The target is a KTSC domain-containing protein from Gammaproteobacteria, and the sequence here may be just one domain of it. The site runs across several strands and their neighboring loops and helices, mixing aromatic side chains with polar and charged ones.

Target sequence: MANSTHGLTDMCIEIYYESDPIMGVNTSYDLNGKRHYDFFSSLYLFNVWASFEFSNSELIEVTNNNYHQLVEQGKI

The starting binder is an antibody Fv: VH: EVQLQQSGPELVQPGASVKISCKTSGYIPFLNLYHWVKQSHGKSLEWIGGINANNDTISYKQSFKDKATLTVDKSSSTAYMELNSLTSEDSAVYYCATGAFAYWGQGTLVTVSA VL: DILLTQSPAILSVSPGERVSFSCRASQSIGFDAHWFQQRINGSPRLLIEYWEYLTSGIPSRFSGSGSGTDFTLTINSVESEDIADYYCQQDYYDSTTFGSGTKLEIK

The two are predicted to dock like this:
């Protein structure tokens, strides 16, 4: 998780991301009581990473529509 | 583009405090964690801590817990690090970084002179 | 905290040579090794995210490999612009750790 990968994991993990064609993909997720932040140069690399590093993941895009709700819920 | 602009160099006396700023401009992500890193002359990089700009959650490396104070002003997209009780061992370049270290400030030289 | 030990401290090579940088963690960090380049008077620059993912804009002569406790950064054919310090980094545990660094010199 984070700049860290724990290799494969059995649990379904919620991975929050935001993508910009120029700046890349910022991500955030909680694993083992720690919040991790990672960067990927493209959405393609992000999707490759998520699928290979976790056996099960739900990718949730952060947008203007859900940002405040996610902050209030403590998810980001 | 993400640009992190840090405040200028500081020359201070032992026992003083300094506050370094790190202003983000251009693209400002929703997932916004600021890291601070120390680099003494000729030495490796040492992580100081990080602050989540959304909720002000802070983590510190244990050795910096009584040395550094991290804050963020969301309205100006500016992160701050205050270093207290300065000694010659605190003389270093201090960096801010965000985007999981994809984006770095230019560094702020702090020199503590007797 | 996790200690990241880089060896050797200094690599001195000729242009066009292949060079490898070693990073060893004091305990497993899975695949969570990242690599940075720092040129003289410059800020660190992210090269490799997660052991092998090359960051956009980084020349293809750079590559990463490894897992667990042993990680390697490789430059297939060194160019003069590669003169820099190289650091590995982990963020697997509560605090982030940077390696001791390896200085690359070009003969």

Numbering is sequential along each chain and follows no antibody scheme. Binder residues are marked heavy or light, and unmarked residues belong to the target. Every structure and outcome below is a model's prediction, and none has been tested experimentally.

At the outset, the heavy chain's first binding loop, CDR-H1, lies around target E18, CDR-H2 meets Y37 and Y67, and CDR-H3 reaches M23, D38 and F39. The light chain covers K34, F40, L45 and W49. Each round modifies the current lead, initially this design.

## Round 1

Here is the prediction for heavy L31T with light F31Y and S56D: binding is sharply down. In the lead, heavy L31 nestles among target Y17, N26, T27, S28 and I76, while its backbone hydrogen-bonds to E18. Light F31 grazes E53, and light S56 makes a backbone hydrogen bond with S41. Threonine may fill the leucine's space poorly, but the model cannot place this variant reliably.

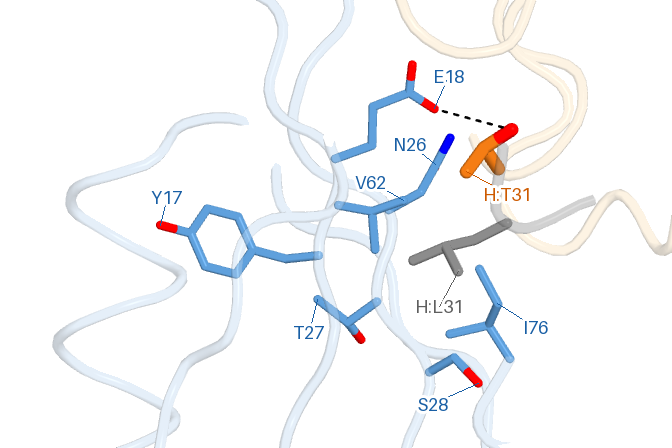
Heavy L31T near target Y17, E18, N26 and I76, with the old side chain gray, the new one orange and target residues blue. In every panel, a dashed line is a polar contact in that particular model; the text goes by what most predictions agree on, which may be fewer bonds.

## Round 2

For heavy A100L with light Y53M, we'd expect binding far weaker than the current lead's. Heavy A100, in CDR-H3, sits against target D38 and F39, and light Y53 rests on L45. Leucine could crowd a space that suits alanine, though there is no dependable pose to check this against.

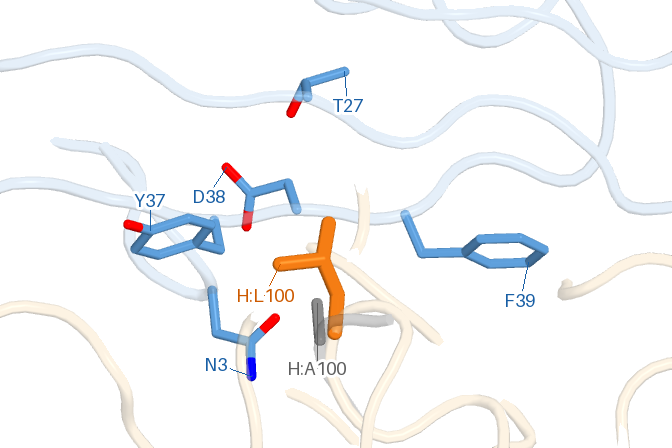
Heavy A100L, laid onto the earlier design's pose, near target Y37, D38 and F39.

## Round 3

Modeling suggests that heavy L31N with light Y50G loosens binding. The first swap makes a well-surrounded leucine polar. The second removes a CDR-L2 tyrosine that hydrogen-bonds to target D38 and lies against F40 and W49. Either loss could matter, and the variant's placement is uncertain.

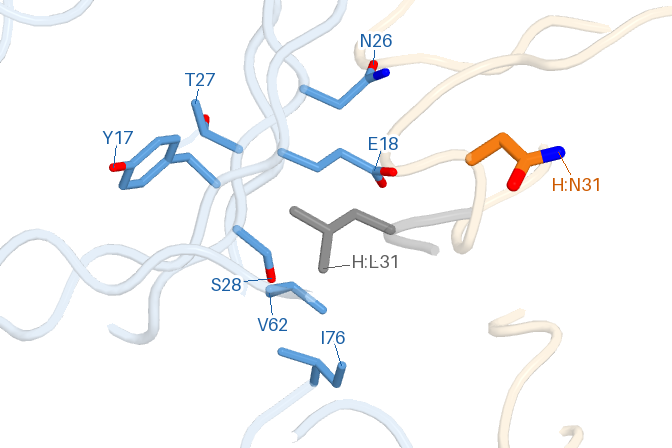
Heavy L31N, laid onto the earlier design's pose, near target Y17, N26 and I76.

## Round 4

For heavy I28N, predicted affinity falls relative to the current lead. This CDR-H1 isoleucine has no consistent target contact and the variant has no trustworthy pose, so contacts don't explain the result. The isoleucine may help shape its loop.

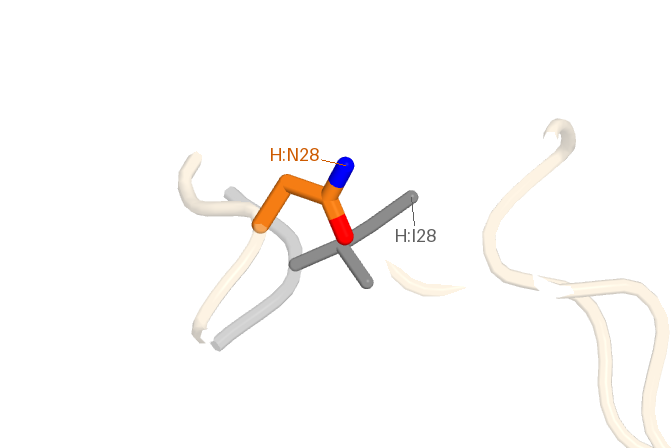
Heavy I28N, with no target residue close enough to be drawn.

## Round 5

The computed call for heavy Y27G, L31A and Y103E is that binding is far down. Heavy Y27 hydrogen-bonds to target E18 and touches D20 and M23, while heavy Y103 holds M23 through packing and a hydrogen bond to its backbone. Losing both rings and trimming heavy L31 probably removes too much surface, though the resulting pose is unresolved.

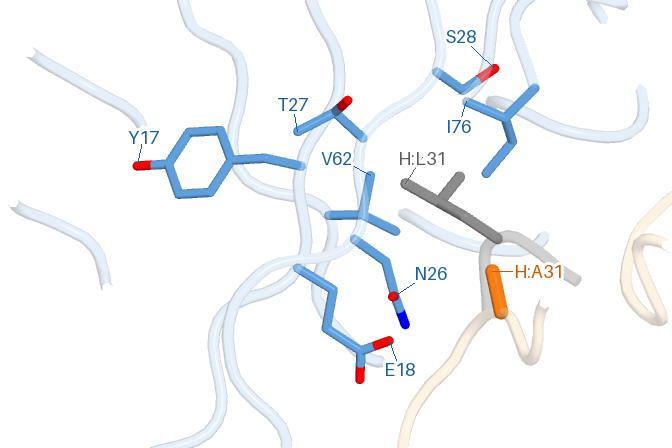
Heavy L31A near target Y17, E18, N26 and I76.

## Round 6

With heavy Y27H and L31M plus light G30S, we'd expect weaker binding than the current lead's. Histidine keeps a ring and methionine stays hydrophobic, while light G30 has no stable contact to lose. Even so, the model finds no reliable placement. CDR-H1 may be sensitive to exact shape, but the swaps can't be separated.

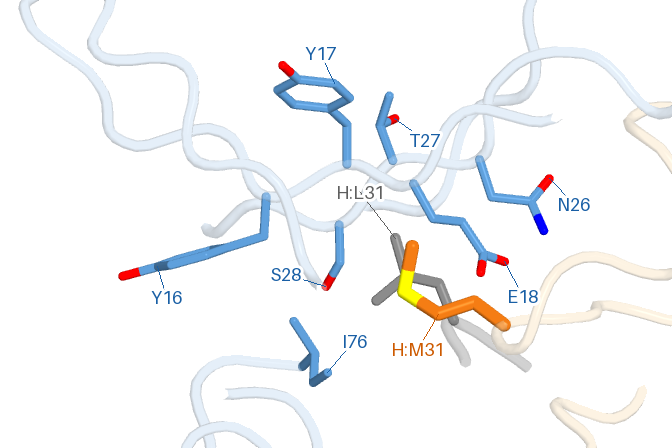
Heavy L31M near target Y17, N26, S28 and I76.

## Round 7

The modeled complex suggests that heavy P29F tightens binding. Proline only brushes target E18 and N26, whereas phenylalanine lies against both, and heavy A100 picks up contact with Y37. The larger ring likely fills unused space, and removing proline may also free the CDR-H1 backbone. This variant becomes the current lead.

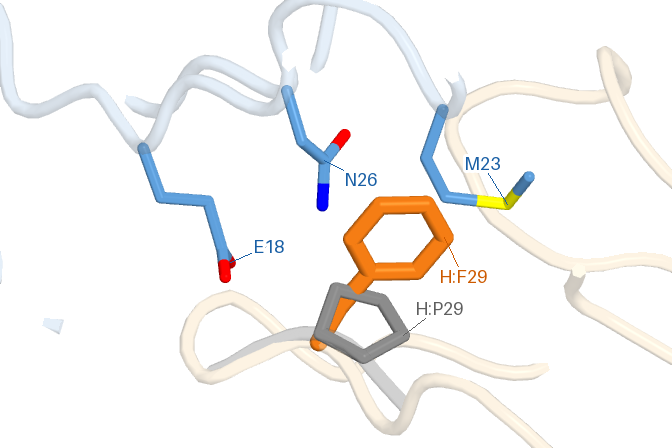
Heavy P29F beside target E18, M23 and N26.

## Round 8

For heavy N52L with light F31L and Y53F, predicted affinity drops. Heavy position 52, in CDR-H2, trades its hydrogen bond to target Y37 for nonpolar contact, and nearby heavy N54 loses its hydrogen bond to Y67. Light L31 remains peripheral, and light F53 still touches L45. Lost hydrogen bonds may contribute, but no single swap can be blamed.

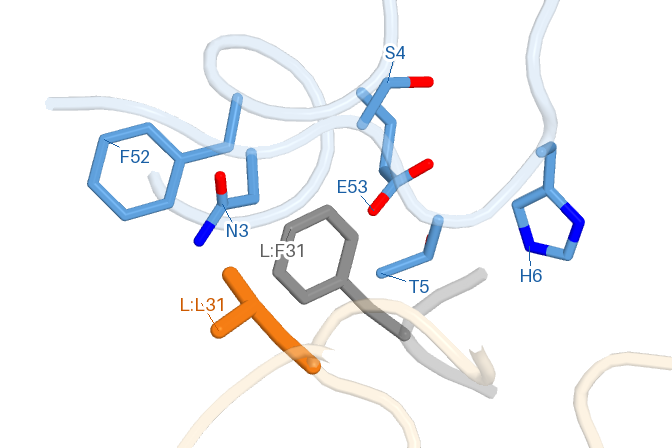
Light F31L near target S4, F52 and E53.

## Round 9

Here is the prediction for heavy A100M with light H34D and E49L: binding is steeply down. Heavy M100 keeps alanine's neighbors, target Y37, D38 and F39, and light L49 still meets F39. Light position 34 loses its faint contact with D38. The pose shifts, breaking light D91's salt bridge and light Y93's backbone hydrogen bond, both to K34. Methionine's bulk or repulsion between the new aspartate and D38 could be responsible.

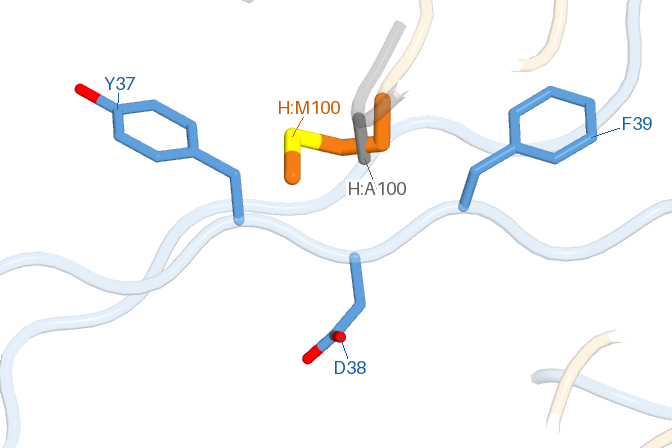
Heavy A100M beside target Y37, D38 and F39.

## Round 10

For heavy N52L and A100G with light T96R, we'd expect stronger binding than the current lead's. Heavy L52 again replaces a hydrogen bond with packing against target Y37, and heavy G100 only skims F39. In CDR-L3, where threonine made no lasting contact, light R96 reaches Y37's backbone with a hydrogen bond.

The pose shifts, bringing heavy F29 against D20, M23 and G24 and costing heavy Y27 its bond to E18. Glycine may make room while arginine adds an anchor. Heavy N52L also appeared in round 8's setback, so the credit belongs to the combination. All three swaps carry forward.

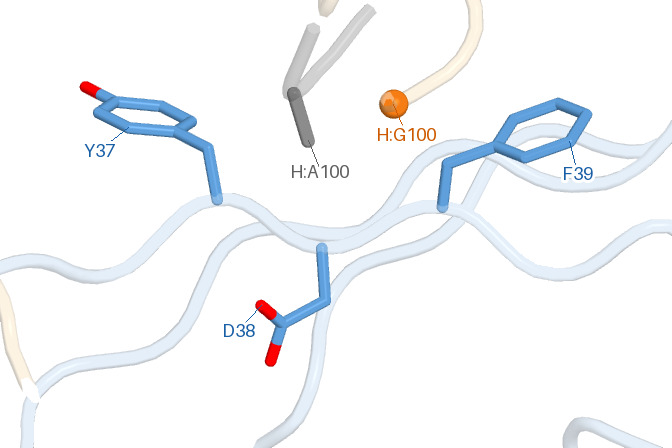
Heavy A100G beside target Y37, D38 and F39.

## Round 11

Modeling suggests that heavy F30Y, G100F and Y103K greatly loosen binding. Heavy F30 had rested against target E18, N64 and Y67, and heavy Y103 had hydrogen-bonded to M23's backbone. No dependable pose emerges. Crowding by a ring at heavy position 100 would fit rounds 2 and 9, though the other swaps may contribute.

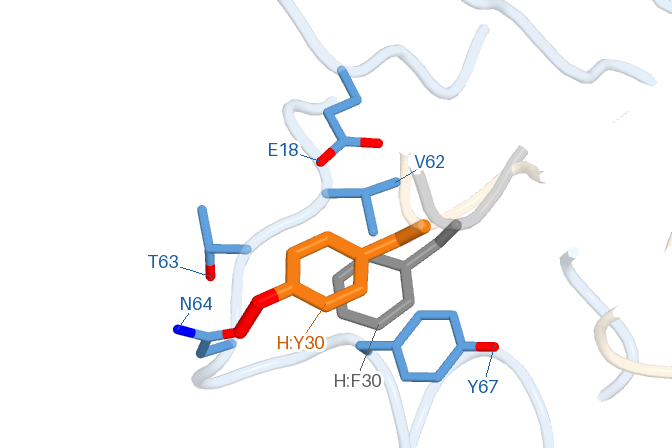
Heavy F30Y near target E18, V62, N64 and Y67.

## Round 12

For heavy F30T and L31F with light Y53F, computed affinity falls. Heavy T30 adds a hydrogen bond to target E18 but leaves N64. Heavy F31 gains V62, loses Y17, and moves its backbone hydrogen bond from E18 to N26. Light F53 adds contact with V48. The gains apparently fail to repay the rearrangement of CDR-H1.

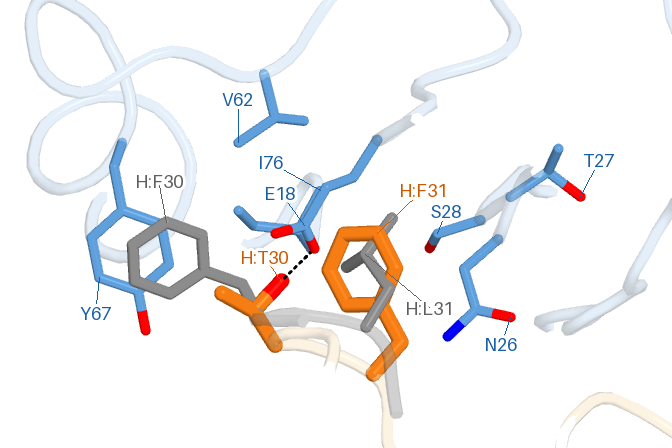
Heavy L31F and F30T among target E18, N26, Y67 and I76.

## Round 13

The computed call for heavy F30R and G100V with light F31Y is that binding is sharply down. Heavy R30 forms a salt bridge with target E18 and a hydrogen bond to N64, heavy V100 presses against D38 and F39, and light position 31 stays on F52. Meanwhile, light Y50 loses L45 and its hydrogen bond to F39's backbone. An attractive charge pair may not offset a lost ring or added bulk at heavy position 100.

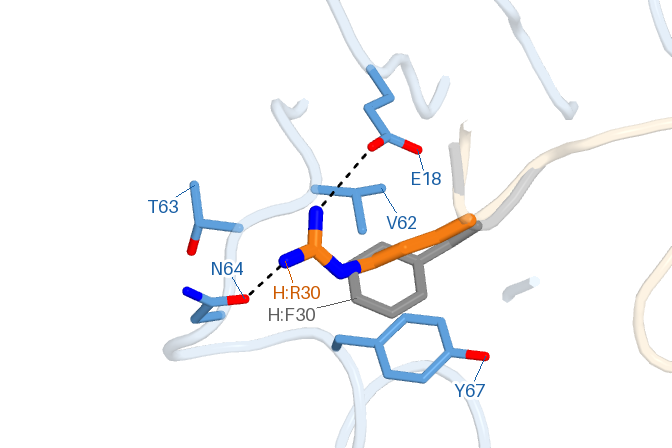
Heavy F30R near target E18, N64 and Y67.

## Round 14

With heavy N54D and light D32Y, we'd expect binding stronger than the current lead's. Light D32, in CDR-L1, sat near target E53, pairing two negative charges. Tyrosine removes that repulsion, lies against E53, and hydrogen-bonds to H6, W49 and E53. Heavy D54 turns a marginal contact with Y67 into a hydrogen bond, plausibly because carboxylate accepts well from a tyrosine hydroxyl. Either or both may drive the gain, and both join the current lead.

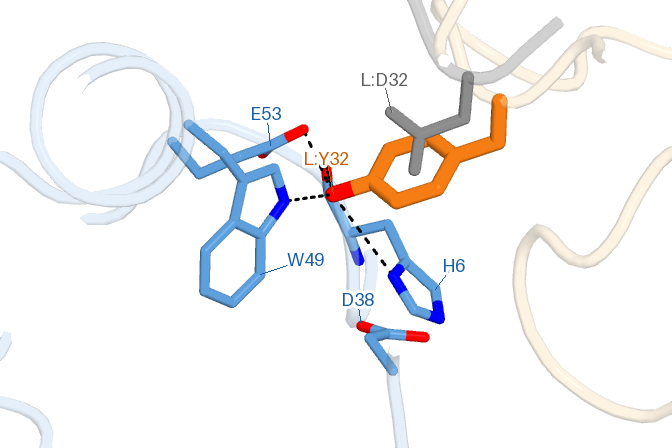
Light D32Y among target H6, D38, W49 and E53.

## Round 15

The modeled complex suggests that heavy L31Y with light Y32R and Y50E loosens binding greatly. Of leucine's many neighbors, heavy Y31 keeps only target N26. Light R32 gains a salt bridge to D38 but gives up tyrosine's hydrogen bonds. Light E50 still touches F40 but loses the bond to F39's backbone, and its charge probably suits this aromatic patch poorly.

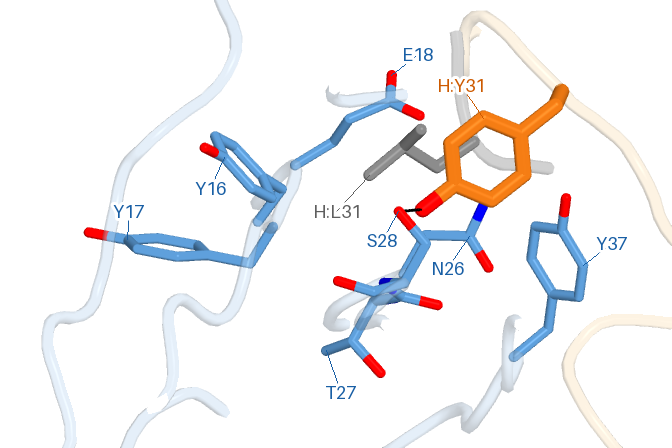
Heavy L31Y near target Y17, E18, N26 and S28.

## Round 16

For heavy T57V and G99Y with light Y50L, predicted affinity stays about level. Heavy V57 loses threonine's contact with target Y37, while heavy Y99 settles against M23, N26 and F39, which glycine hardly reached. Light L50 gives up the hydrogen bond to F39's backbone but spreads over F40, L45 and W49. Gains and losses may cancel, and the current lead stays.

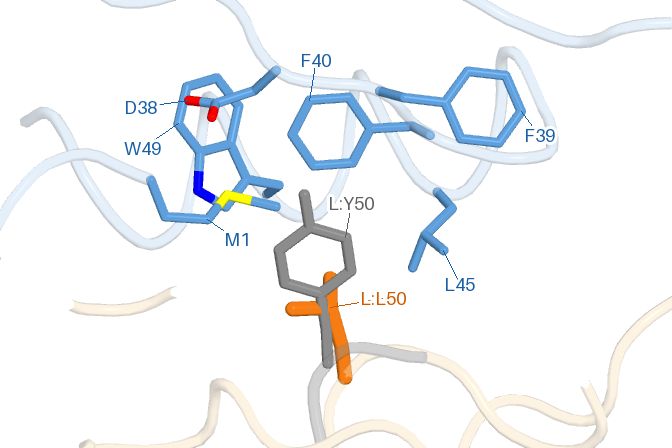
Light Y50L near target F39, F40, L45 and W49.

## Round 17

Here is the prediction for light Y50F, Y93W and D94N: binding is essentially flat. Light F50 loses tyrosine's hydrogen bond but touches target F40 and L45. Light W93 reaches target H6, L31 and H36, where tyrosine had no firm contact. Light N94 exchanges a salt bridge with K34 for hydrogen bonds to the R35 and Y37 backbone. These look like even trades, and none carries forward.

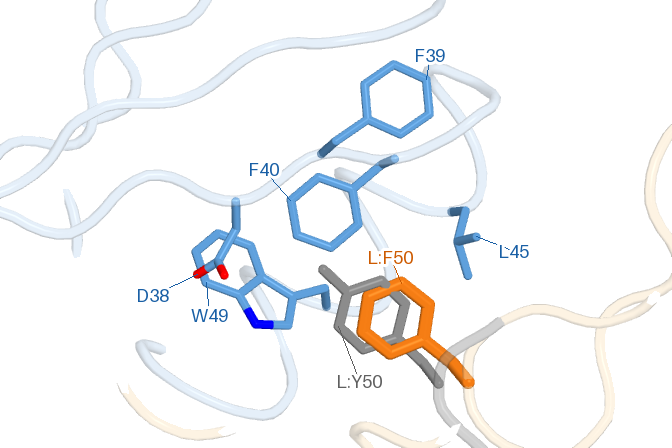
Light Y50F near target F39, F40, L45 and W49.

## Round 18

For light E49M, we'd expect weaker binding than the current lead's. This framework glutamate hydrogen-bonds to both the side chain and backbone of target S41. Methionine touches F39, F40, S41 and L45 but makes neither bond. Because the swap stands alone, it suggests that polar anchoring matters more here than extra hydrophobic contact.

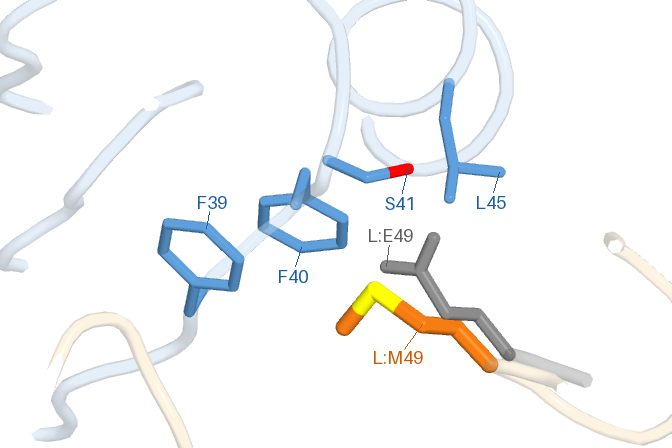
Light E49M near target F39, F40, S41 and L45.

## What the predictions favor

The best design overall comes from round 14 and carries heavy P29F, N52L, N54D and A100G with light D32Y and T96R. It is predicted to bind far better than the start, and its modeled interface is confident.

Final sequence: VH: EVQLQQSGPELVQPGASVKISCKTSGYIFFLNLYHWVKQSHGKSLEWIGGILADNDTISYKQSFKDKATLTVDKSSSTAYMELNSLTSEDSAVYYCATGGFAYWGQGTLVTVSA VL: DILLTQSPAILSVSPGERVSFSCRASQSIGFYAHWFQQRINGSPRLLIEYWEYLTSGIPSRFSGSGSGTDFTLTINSVESEDIADYYCQQDYYDSRTFGSGTKLEIK

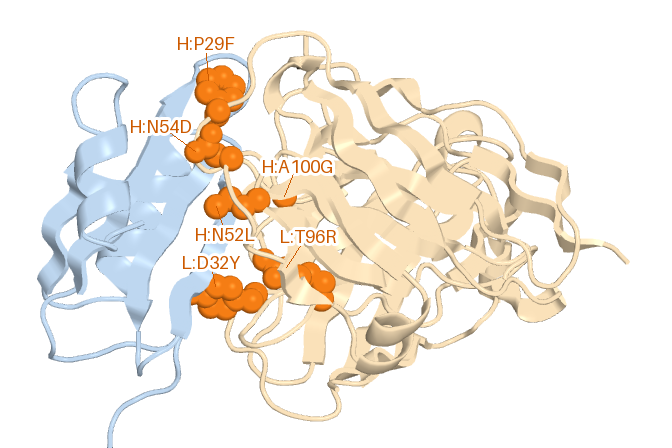
The whole final complex, with the target pale blue, the binder pale orange and side chains that differ from the start as orange spheres.

Around target E18, the predictions favor a hydrophobic CDR-H1. Phenylalanine at heavy position 29 is the one gain shown in isolation, and heavy I28 does better than asparagine despite making no steady contact. Heavy F30 and L31 supply broad packing and backbone hydrogen bonds to E18. Every variant replacing either fares worse, though always alongside other swaps.

Near target Y37 to F39, the favored arrangement is a tiny residue at heavy position 100, heavy L52 against Y37, and light R96 bonded to its backbone. Heavy D54 and Y103 add hydrogen bonds to Y67 and the I22 backbone.

On the light chain, the models favor a neutral, hydrogen-bonding ring at position 32 facing target E53, a glutamate at 49 for S41, and a sizable hydrophobic side chain at 50 over F40, where tyrosine, phenylalanine and leucine all appear workable.

The predictions argue against anything larger than alanine at heavy position 100, an acid next to target E53, nonpolar replacements for light E49, and giving up well-fitted rings merely to gain a salt bridge.